The target is a DUF1858 domain-containing protein from Alphaproteobacteria: MRSCLPDIHDPDLPIQQLLTLWPACIRVFLRHRMRCVGCPIAPFHTVIDACREHDVDEARFRADLAAAAGAG

The starting binder is an antibody Fv: VH: QVQLQQSGPRLVRPSQTLSLTCAISGDSISNSEVLWSWIRQSPSRGLEWLGRTDYNKDWKNDYAVSVKSRITVNPDTSRNQFTLQLNSVTPEDTALYYCARYLFGDDGLTIDYWGQGTLVTVSS VL: QSALTQPASVSGSPGQSITISCTGTSSDGGILGLVSWYQQHPDKAPKVLLYDVSKRPSGVSSRFSGSKSGNTASLTISGLQAEDQADYHCSSLTFFPYVVFGGGTKLTVL

The two are predicted to dock like this:
Amino acid sequence: MRSCLPDIHDPDLPIQQLLTLWPACIRVFLRHRMRCVGCPIAPFHTVIDACREHDVDEARFRADLAAAAGAG
Amino acid sequence: QVQLQQSGPRLVRPSQTLSLTCAISGDSISNSEVLWSWIRQSPSRGLEWLGRTDYNKDWKNDYAVSVKSRITVNPDTSRNQFTLQLNSVTPEDTALYYCARYLFGDDGLTIDYWGQGTLVTVSS
Amino acid sequence: QSALTQPASVSGSPGQSITISCTGTSSDGGILGLVSWYQQHPDKAPKVLLYDVSKRPSGVSSRFSGSKSGNTASLTISGLQAEDQADYHCSSLTFFPYVVFGGGTKLTVL
């Protein structure tokens, strides 16, 4: 396991970095109207943080992210 | 047919509050599929999004970091309009101000209707 | 000062094709997300030409097309006409609800 690439499923991956690596994932965040996730005001926000703040099921949301990243 | 009609003073003195109103016809300010925004345009900064208000279960406001400490955008459901208040203005706030409707969707945010624009000069 | 860089001006002759670029910077919020393009004639409000990089609203000519590669979006105008003389603005949504605009490009039709 010697990958230098971030894992989209990493619980510590900031959303700002996630959207840089997988830009197509922005549509999933828009669908849920998730505000200012990964923006300069909150550079360390993660998917867990966003799901908690918006009462979104994390497992379902991560499945949607993986699908968006694979489509794109 | 959506129309956005702006009103408000065109000259404001430094340190005072800039106030503009955007009246909406052909849509409801409570339309949950859109966002209501203020944008300004100046030669030095081009187009600059300032802030928005939108309704989806509750009212939300979002403001650009550059003006967040000085701006308020307020909906008025009884008059079907929204306002911009920008406090403590300086000559750097001189610009052409637009209200706008952002159509929201998975395809992003698209401005499909603009007000007519109001040139506001901040000067002694 | 803009997070999105556009050339200040471009020019072309009637019938030619021209391309206007819009490039995000690597920091702060200049990362290109969902890109829109707006046309603005003098003394008028902008109007949308393209959204989601390449989609045209109803009523917009197919002479306007868009693409994105890496951190650069492009607007191409084919069959240039005198009425295409205007300012062109790109915008990007990178972090809802924050929208950034490019500095604008003045197109002159010679």
């Amino acid at each position: 396991m010697r990958s230098c690439l971030p894992d989209i499923h990493d619980p510590d991956l900031p959303i700002q970095q996630l959207l840089t690596l997988w830009p197509a994932c922005i549509r999933v965040f828009l669908r849920h109207r998730m505000r200012c996730v990964g923006c300069p005001i909150a550079p360390f926000h993660t998917v867990i943080d966003a799901c908690r703040e918006h009462d979104v099921d994390e497992a379902r949301f991560r499945a949607d992210l993986a699908a968006a990243a694979g489509a794109g | 047919q959506v129309q956005l009609q702006q009103s408000g003073p065109r000259l404001v003195r430094p340190s005072q509050t800039l106030s503009l109103t955007c009246a909406i016809s052909g849509d409801s300010i409570s339309n949950s599929e859109v966002l209501w925004s203020w944008i300004r345009q100046s030669p030095s900064r081009g187009l600059e999004w300032l802030g928005r208000t939108d309704y989806n279960k509750d009212w939300k406001n979002d403001y650009a970091v550059s003006v967040k400490s000085r701006i308020t955008v307020n909906p008025d459901t009884s008059r079907n309009q929204f306002t911009l208040q920008l406090n403590s203005v300086t000559p750097e706030d001189t610009a052409l101000y637009y209200c706008a409707r952002y159509l929201f969707g998975d395809d992003g945010l698209t401005i499909d209707y603009w007000g007519q624009g109001t040139l506001v000069t901040v000067s002694s | 000062q803009s997070a999105l860089t556009q050339p200040a001006s471009v020019s072309g002759s009637p019938g030619q094709s021209i391309t206007i670029s819009c490039t995000g910077t690597s920091s702060d919020g200049g990362i290109l997300g969902l890109v829109s393009w707006y046309q603005q004639h003098p003394d008028k409000a902008p109007k949308v030409l393209l959204y989601d990089v390449s989609k045209r609203p109803s009523g917009v000519s197919s002479r306007f097309s868009g693409s994105k590669s890496g951190n650069t979006a492009s607007l191409t105008i084919s069959g240039l006409q005198a009425e295409d003389q205007a300012d062109y603005h790109c915008s990007s949504l990178t972090f809802f609800p924050y929208v950034v605009f490019g500095g604008g490009t003045k197109l002159t039709v010679l």

The site combines a helical stretch, where Leu19, Ile26 and Leu30 lie alongside Arg27 and Arg31, with a loop running from Arg33 to Pro40. Numbering is sequential along each chain; antibody residues are marked heavy or light, and unmarked residues are the target's. All structures and binding outcomes here are computed predictions, not measurements.

The first variant is light P97M, at a CDR-L3 proline resting against Arg35. On its own, it appears neutral for predicted binding. The methionine adds Leu30, but light Phe95 loses Gly38 through Pro40, perhaps an even trade.

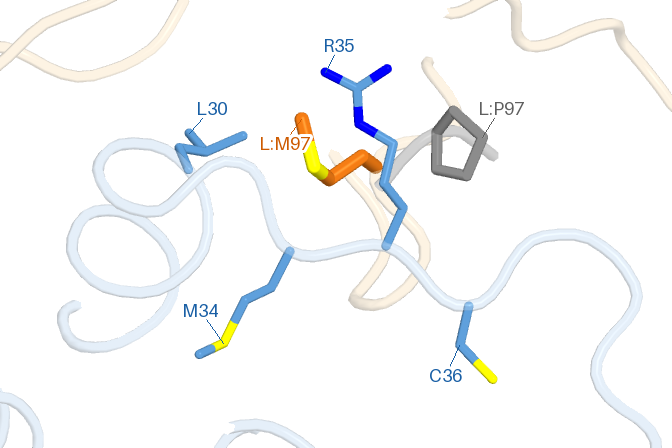
Light P97M near Leu30 and Arg35, with the old side chain gray, the new one orange and target residues blue. Only one of the repeated predictions is pictured each time, with dashes for its possible hydrogen bonds; only those that persist from model to model count as bonds in the text.

Light P97I puts a branched side chain at the same Arg35 contact. It is likely neutral relative to the starting design, which stays. The pose shifts, and the isoleucine exchanges Arg35 for Leu30 and Val37.

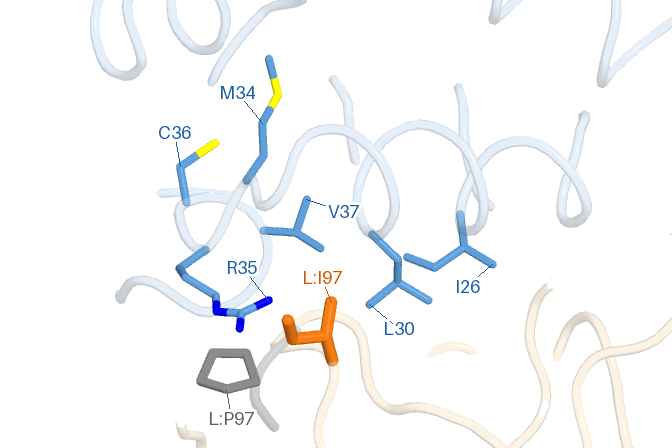
Light P97I with Leu30, Arg35 and Val37.

Heavy N56R changes a CDR-H2 residue lying against Arg33, while heavy G108V changes a CDR-H3 glycine grazing Leu30. The variant shows a predicted loss in affinity. No reliable pose emerges, so repulsion between the new arginine and Arg33 is only a guess.

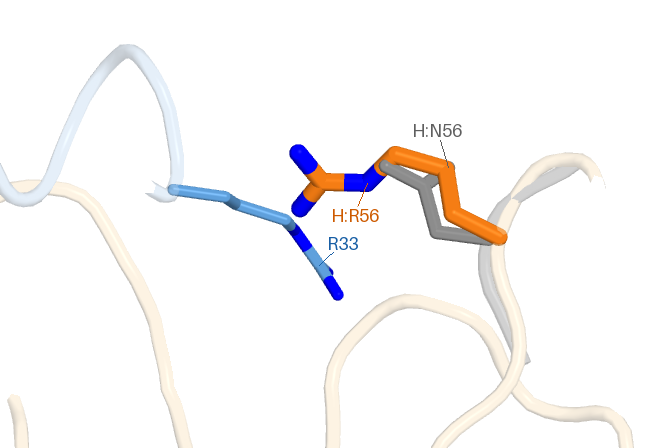
Heavy N56R beside Arg33, laid onto the earlier design's pose.

Heavy N56Y revisits that Arg33 contact alongside two CDR-H3 substitutions: heavy F104L, where the ring touches Leu30 and Arg33, and heavy L109D, where the leucine has no stable partner. Predicted affinity improves, and all three enter the working design. Heavy Tyr56 keeps Arg33, heavy Leu104 keeps only Leu30, and heavy Asp109 forms salt bridges to Arg27 and Arg31, which heavy Asp106 releases. A carboxylate serving two arginines is a plausible source of the gain, though this variant cannot separate the substitutions.

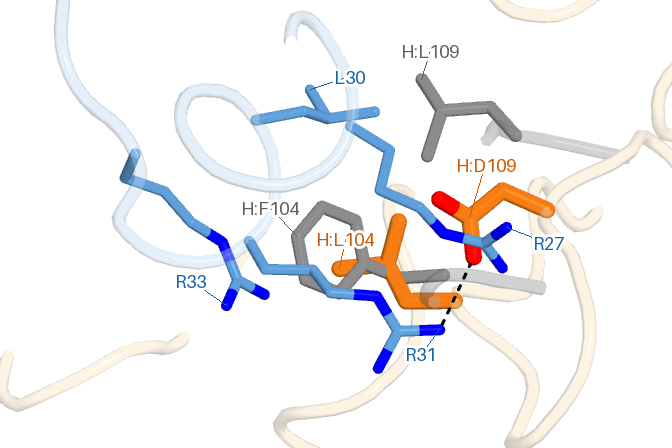
Heavy F104L and L109D with Arg27, Leu30, Arg31 and Arg33, the old binder laid onto the new pose.

Light Y98R replaces a CDR-L3 tyrosine that began against Cys36 but now makes no consistent contact. The expected effect on affinity is beneficial, and it is kept. The arginine has no steady partner either, so direct contacts do not explain this. The effect may be indirect: light Phe95 gains a backbone hydrogen bond with Gly38, and heavy Leu104 one to Arg31.

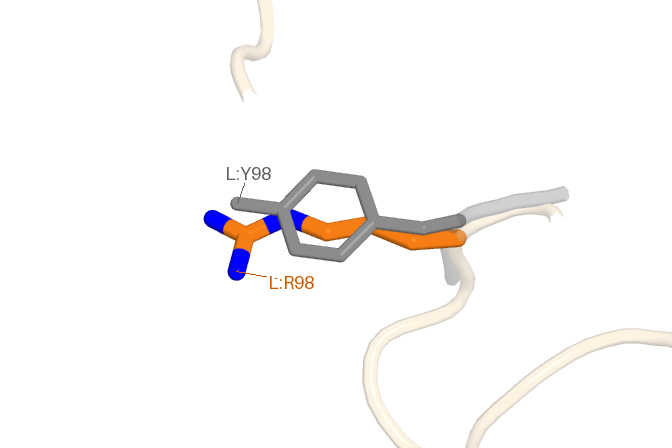
Light Y98R, with no target residue close enough to draw.

Light P97V replaces the proline, which now sits against Ile26 and Leu30. Modelled binding is reduced. Valine touches Phe29 and Leu30, while neighboring light Phe96 loses its Arg35 packing and its backbone bond with Val37. Proline may better support the loop's present shape.

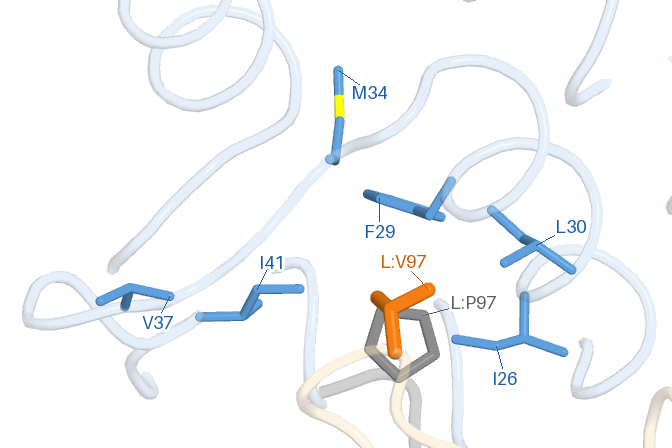
Light P97V among Ile26, Phe29, Leu30 and Val37.

Light G33P alters a CDR-L1 glycine skimming Pro23, Ala24 and Ile26, and light F95H alters a CDR-L3 ring against Gln16, Leu19 and Gly38. Together they appear neutral for predicted binding and are not kept. The proline settles against Pro23 and Ile26; the histidine loses Gln16 but retains Leu19 and the backbone bond with Gly38. Small gains and losses may cancel.

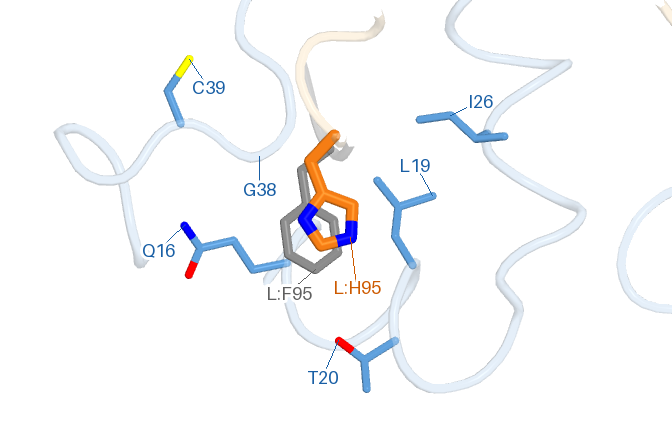
Light F95H with Gln16, Leu19 and Gly38.

Heavy Y55F removes the hydroxyl from a CDR-H2 tyrosine that just brushes Arg33. It is likely neutral, leaving the working design as it is. Phenylalanine is equally peripheral, suggesting that the hydroxyl contributes little.

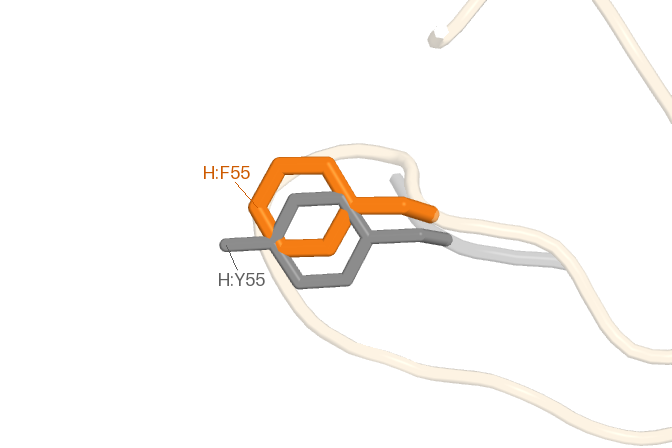
Heavy Y55F, with no target residue near enough to show.

Light L93K puts a charge in place of a CDR-L3 leucine touching Ile26. The variant shows a large predicted loss in affinity. Lysine lies against Ile26 and Leu30, while the heavy Asp109 bridge to Arg31 and the light Phe95 bond with Gly38 disappear. Burying a positive charge on a hydrophobic patch flanked by arginines is probably costly.

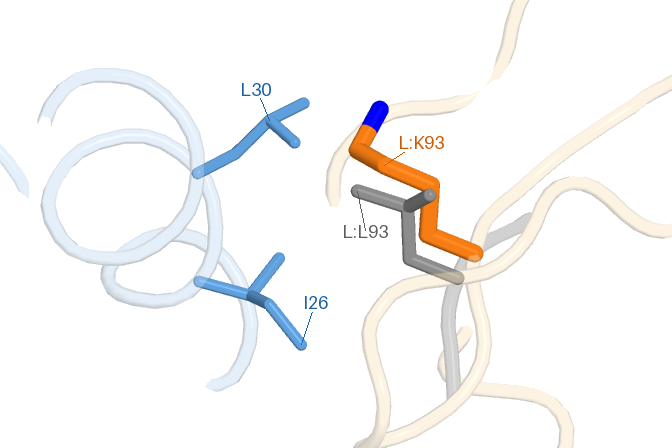
Light L93K beside Ile26 and Leu30.

Heavy G108E, at a glycine now grazing Arg27, comes with light P97M, at the proline on Ile26 and Leu30. Computed affinity is reduced. The glutamate finds no lasting partner, and although methionine adds Phe29, CDR-H3 loses backbone bonds to Arg27 and Arg31. Methionine was tolerated earlier, which casts suspicion on losing the flexible glycine, but that was in a different background.

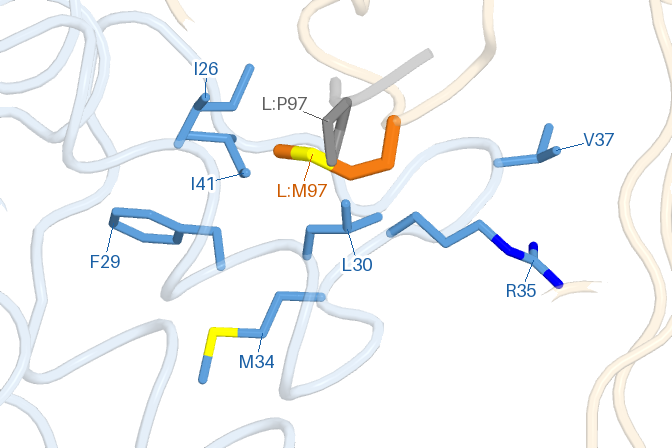
Light P97M among Ile26, Phe29 and Leu30.

Heavy S32D changes a CDR-H1 serine with a backbone hydrogen bond to Arg33. No effect on affinity is expected, and serine stays. Aspartate makes the same bond without adding a salt bridge, so its charge apparently goes unused.

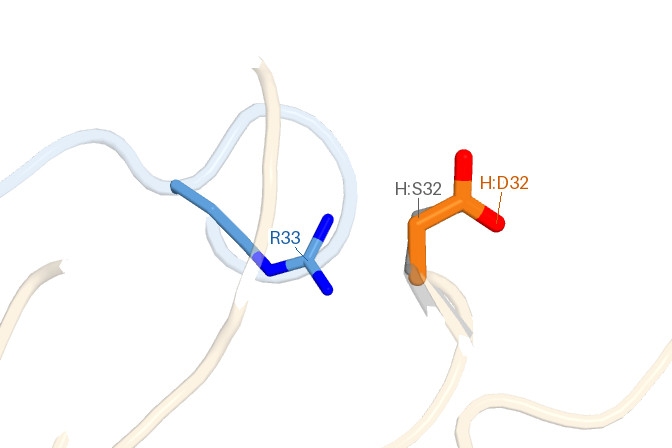
Heavy S32D next to Arg33.

Heavy D109L restores the original leucine where aspartate bridges Arg27 and Arg31. Following this substitution, predicted binding is reduced. Leucine still touches Arg27, but both salt bridges vanish, and heavy Leu35 and heavy Tyr102 come off Leu30. This single reversion supports a contribution from the aspartate itself, most likely through charge pairing.

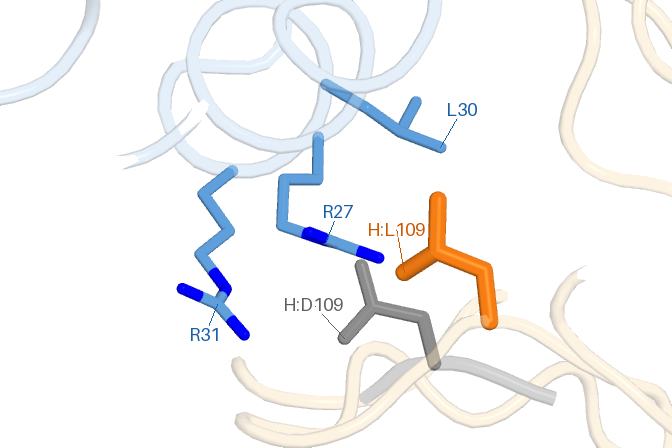
Heavy D109L with Arg27, Leu30 and Arg31.

Heavy Y102L removes a CDR-H3 ring from Leu30. With it, light F96Y adds a hydroxyl to a CDR-L3 residue that lies against Arg35, Cys36 and Cys39 and pairs its backbone with Cys36 and Val37. Together they appear to strongly disfavor binding in the model. The leucine loses Leu30, the tyrosine retains only the Cys36 bond, and the salt bridge from framework heavy Asp62 to Arg35 breaks. Both halves of the site suffer, and either substitution could be responsible.

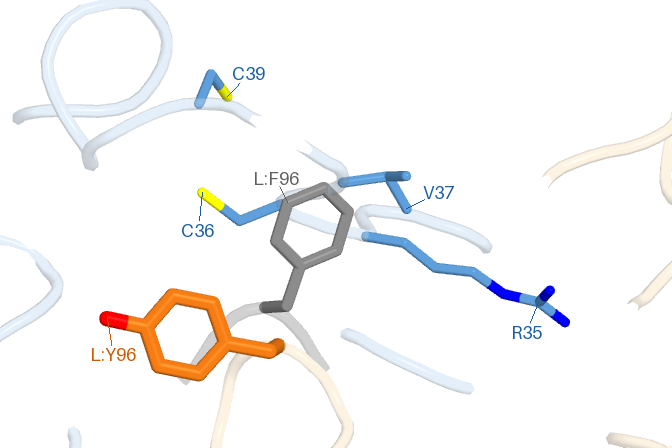
Light F96Y with Arg35, Cys36, Val37 and Cys39.

Light F96N changes that same loop contact, together with heavy E33D, which shortens a CDR-H1 glutamate paired with Arg31. The pair is likely neutral relative to the working design and is not adopted. The aspartate loses its bridge and merely brushes Arg33. Asparagine gives up the ring's packing but preserves both backbone bonds, hinting that backbone pairing matters more here than aromaticity.

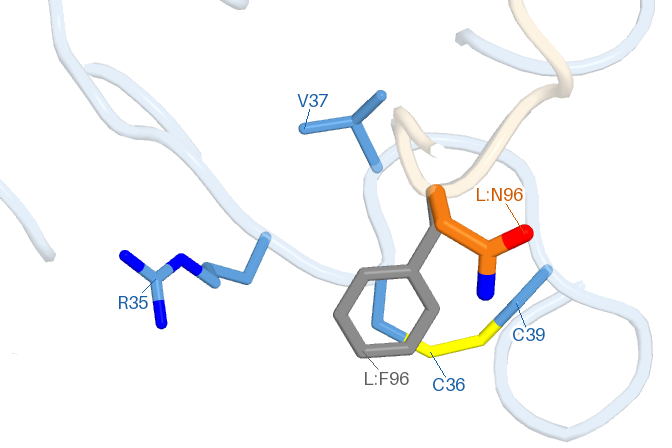
Light F96N with Arg35, Cys36, Val37 and Cys39.

Heavy G105Y adds a ring to a CDR-H3 glycine whose backbone bonds to Arg27 and Arg31. The variant shows no change in predicted affinity, and glycine stays. Tyrosine keeps only the Arg31 bond, but light Asp52 regains a salt bridge to Arg27, possibly compensating.

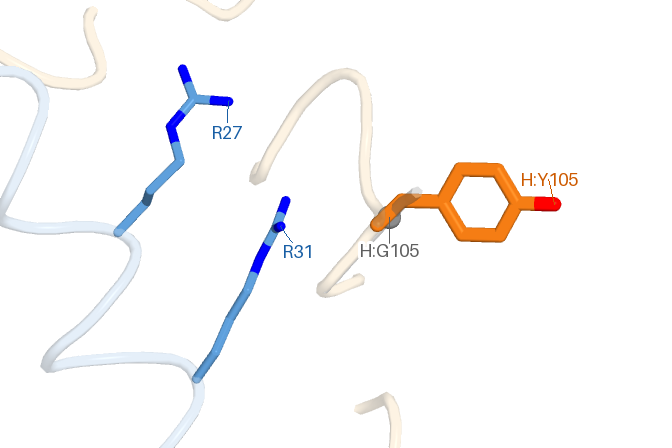
Heavy G105Y near Arg27 and Arg31.

Heavy L35V shortens a CDR-H1 leucine touching Leu30 and Arg33, while heavy D107N and G108F alter two CDR-H3 residues at the fringe of Arg27. Predicted affinity is sharply reduced. Neither valine nor phenylalanine holds a contact, asparagine only skims Arg27 and Arg31, and heavy Asp62 loses its bridge to Arg35. Lost packing and a less flexible loop are both plausible causes.

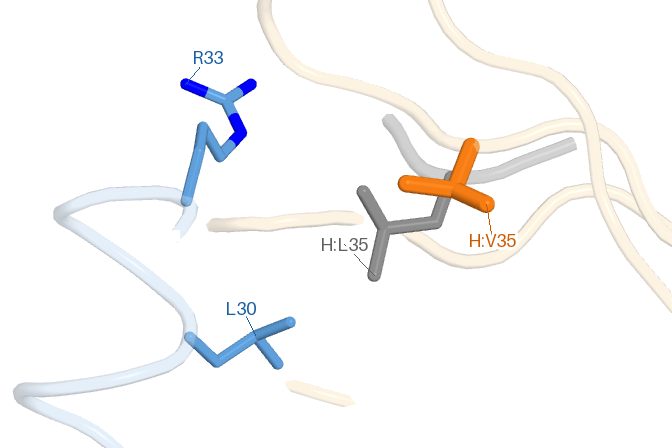
Heavy L35V beside Leu30 and Arg33.

Heavy L104F restores phenylalanine where leucine touches Leu30 and Arg31, and light G33N replaces the glycine skimming Pro23, Ala24 and Ile26. The expected effect on affinity is beneficial, and both are kept. The ring spans Leu30, Arg31 and Arg33, although that position's backbone bond to Arg31 goes. Asparagine fits against Pro23 and Ile26, light Leu93 adds Leu30, and light Asp52 bridges Arg27. Broader coverage of the helix probably explains the gain, but neither substitution can be credited alone.

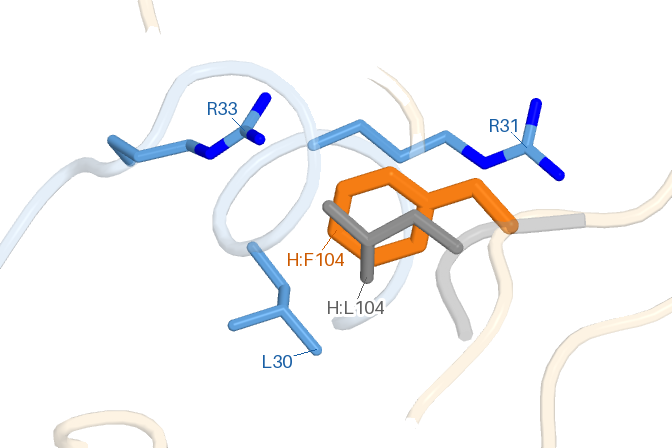
Heavy L104F with Leu30, Arg31 and Arg33.

This variant is the best design overall, with a confidently modelled interface and far better predicted binding than the start. It carries heavy N56Y and L109D and light G33N and Y98R: VH: QVQLQQSGPRLVRPSQTLSLTCAISGDSISNSEVLWSWIRQSPSRGLEWLGRTDYYKDWKNDYAVSVKSRITVNPDTSRNQFTLQLNSVTPEDTALYYCARYLFGDDGDTIDYWGQGTLVTVSS VL: QSALTQPASVSGSPGQSITISCTGTSSDGGILNLVSWYQQHPDKAPKVLLYDVSKRPSGVSSRFSGSKSGNTASLTISGLQAEDQADYHCSSLTFFPRVVFGGGTKLTVL

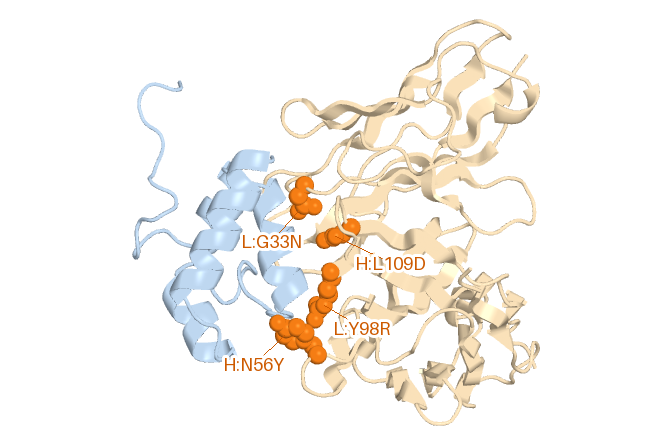
The final complex, with the target pale blue, the binder pale orange and side chains that differ from the start as orange spheres.

The predictions favor a hydrophobic center ringed by well-placed acids. Light Leu93, light Pro97, heavy Leu35, heavy Tyr102 and heavy Phe104 cover the Ile26 and Leu30 patch. Heavy Asp109 pairs with Arg27 and Arg31 and is the best-supported acid, while light Asp52, heavy Asp54 and heavy Asp62 meet Arg27, Arg33 and Arg35 respectively. Along the target's loop, light positions 95 and 96 need residues that preserve backbone bonds with Cys36 through Gly38. Light Arg98 is favored without a clear structural reason; heavy Tyr56 and light Asn33 suit the edges, though neither was tested alone.

The models argue against a positive charge at light 93, losing the acid at heavy 109, or replacing light Pro97, which never helps. More tentatively, since these changes came in combinations, they discourage arginine at heavy 56, tyrosine at light 96, smaller side chains at heavy 35 or 102, and replacing heavy Gly108.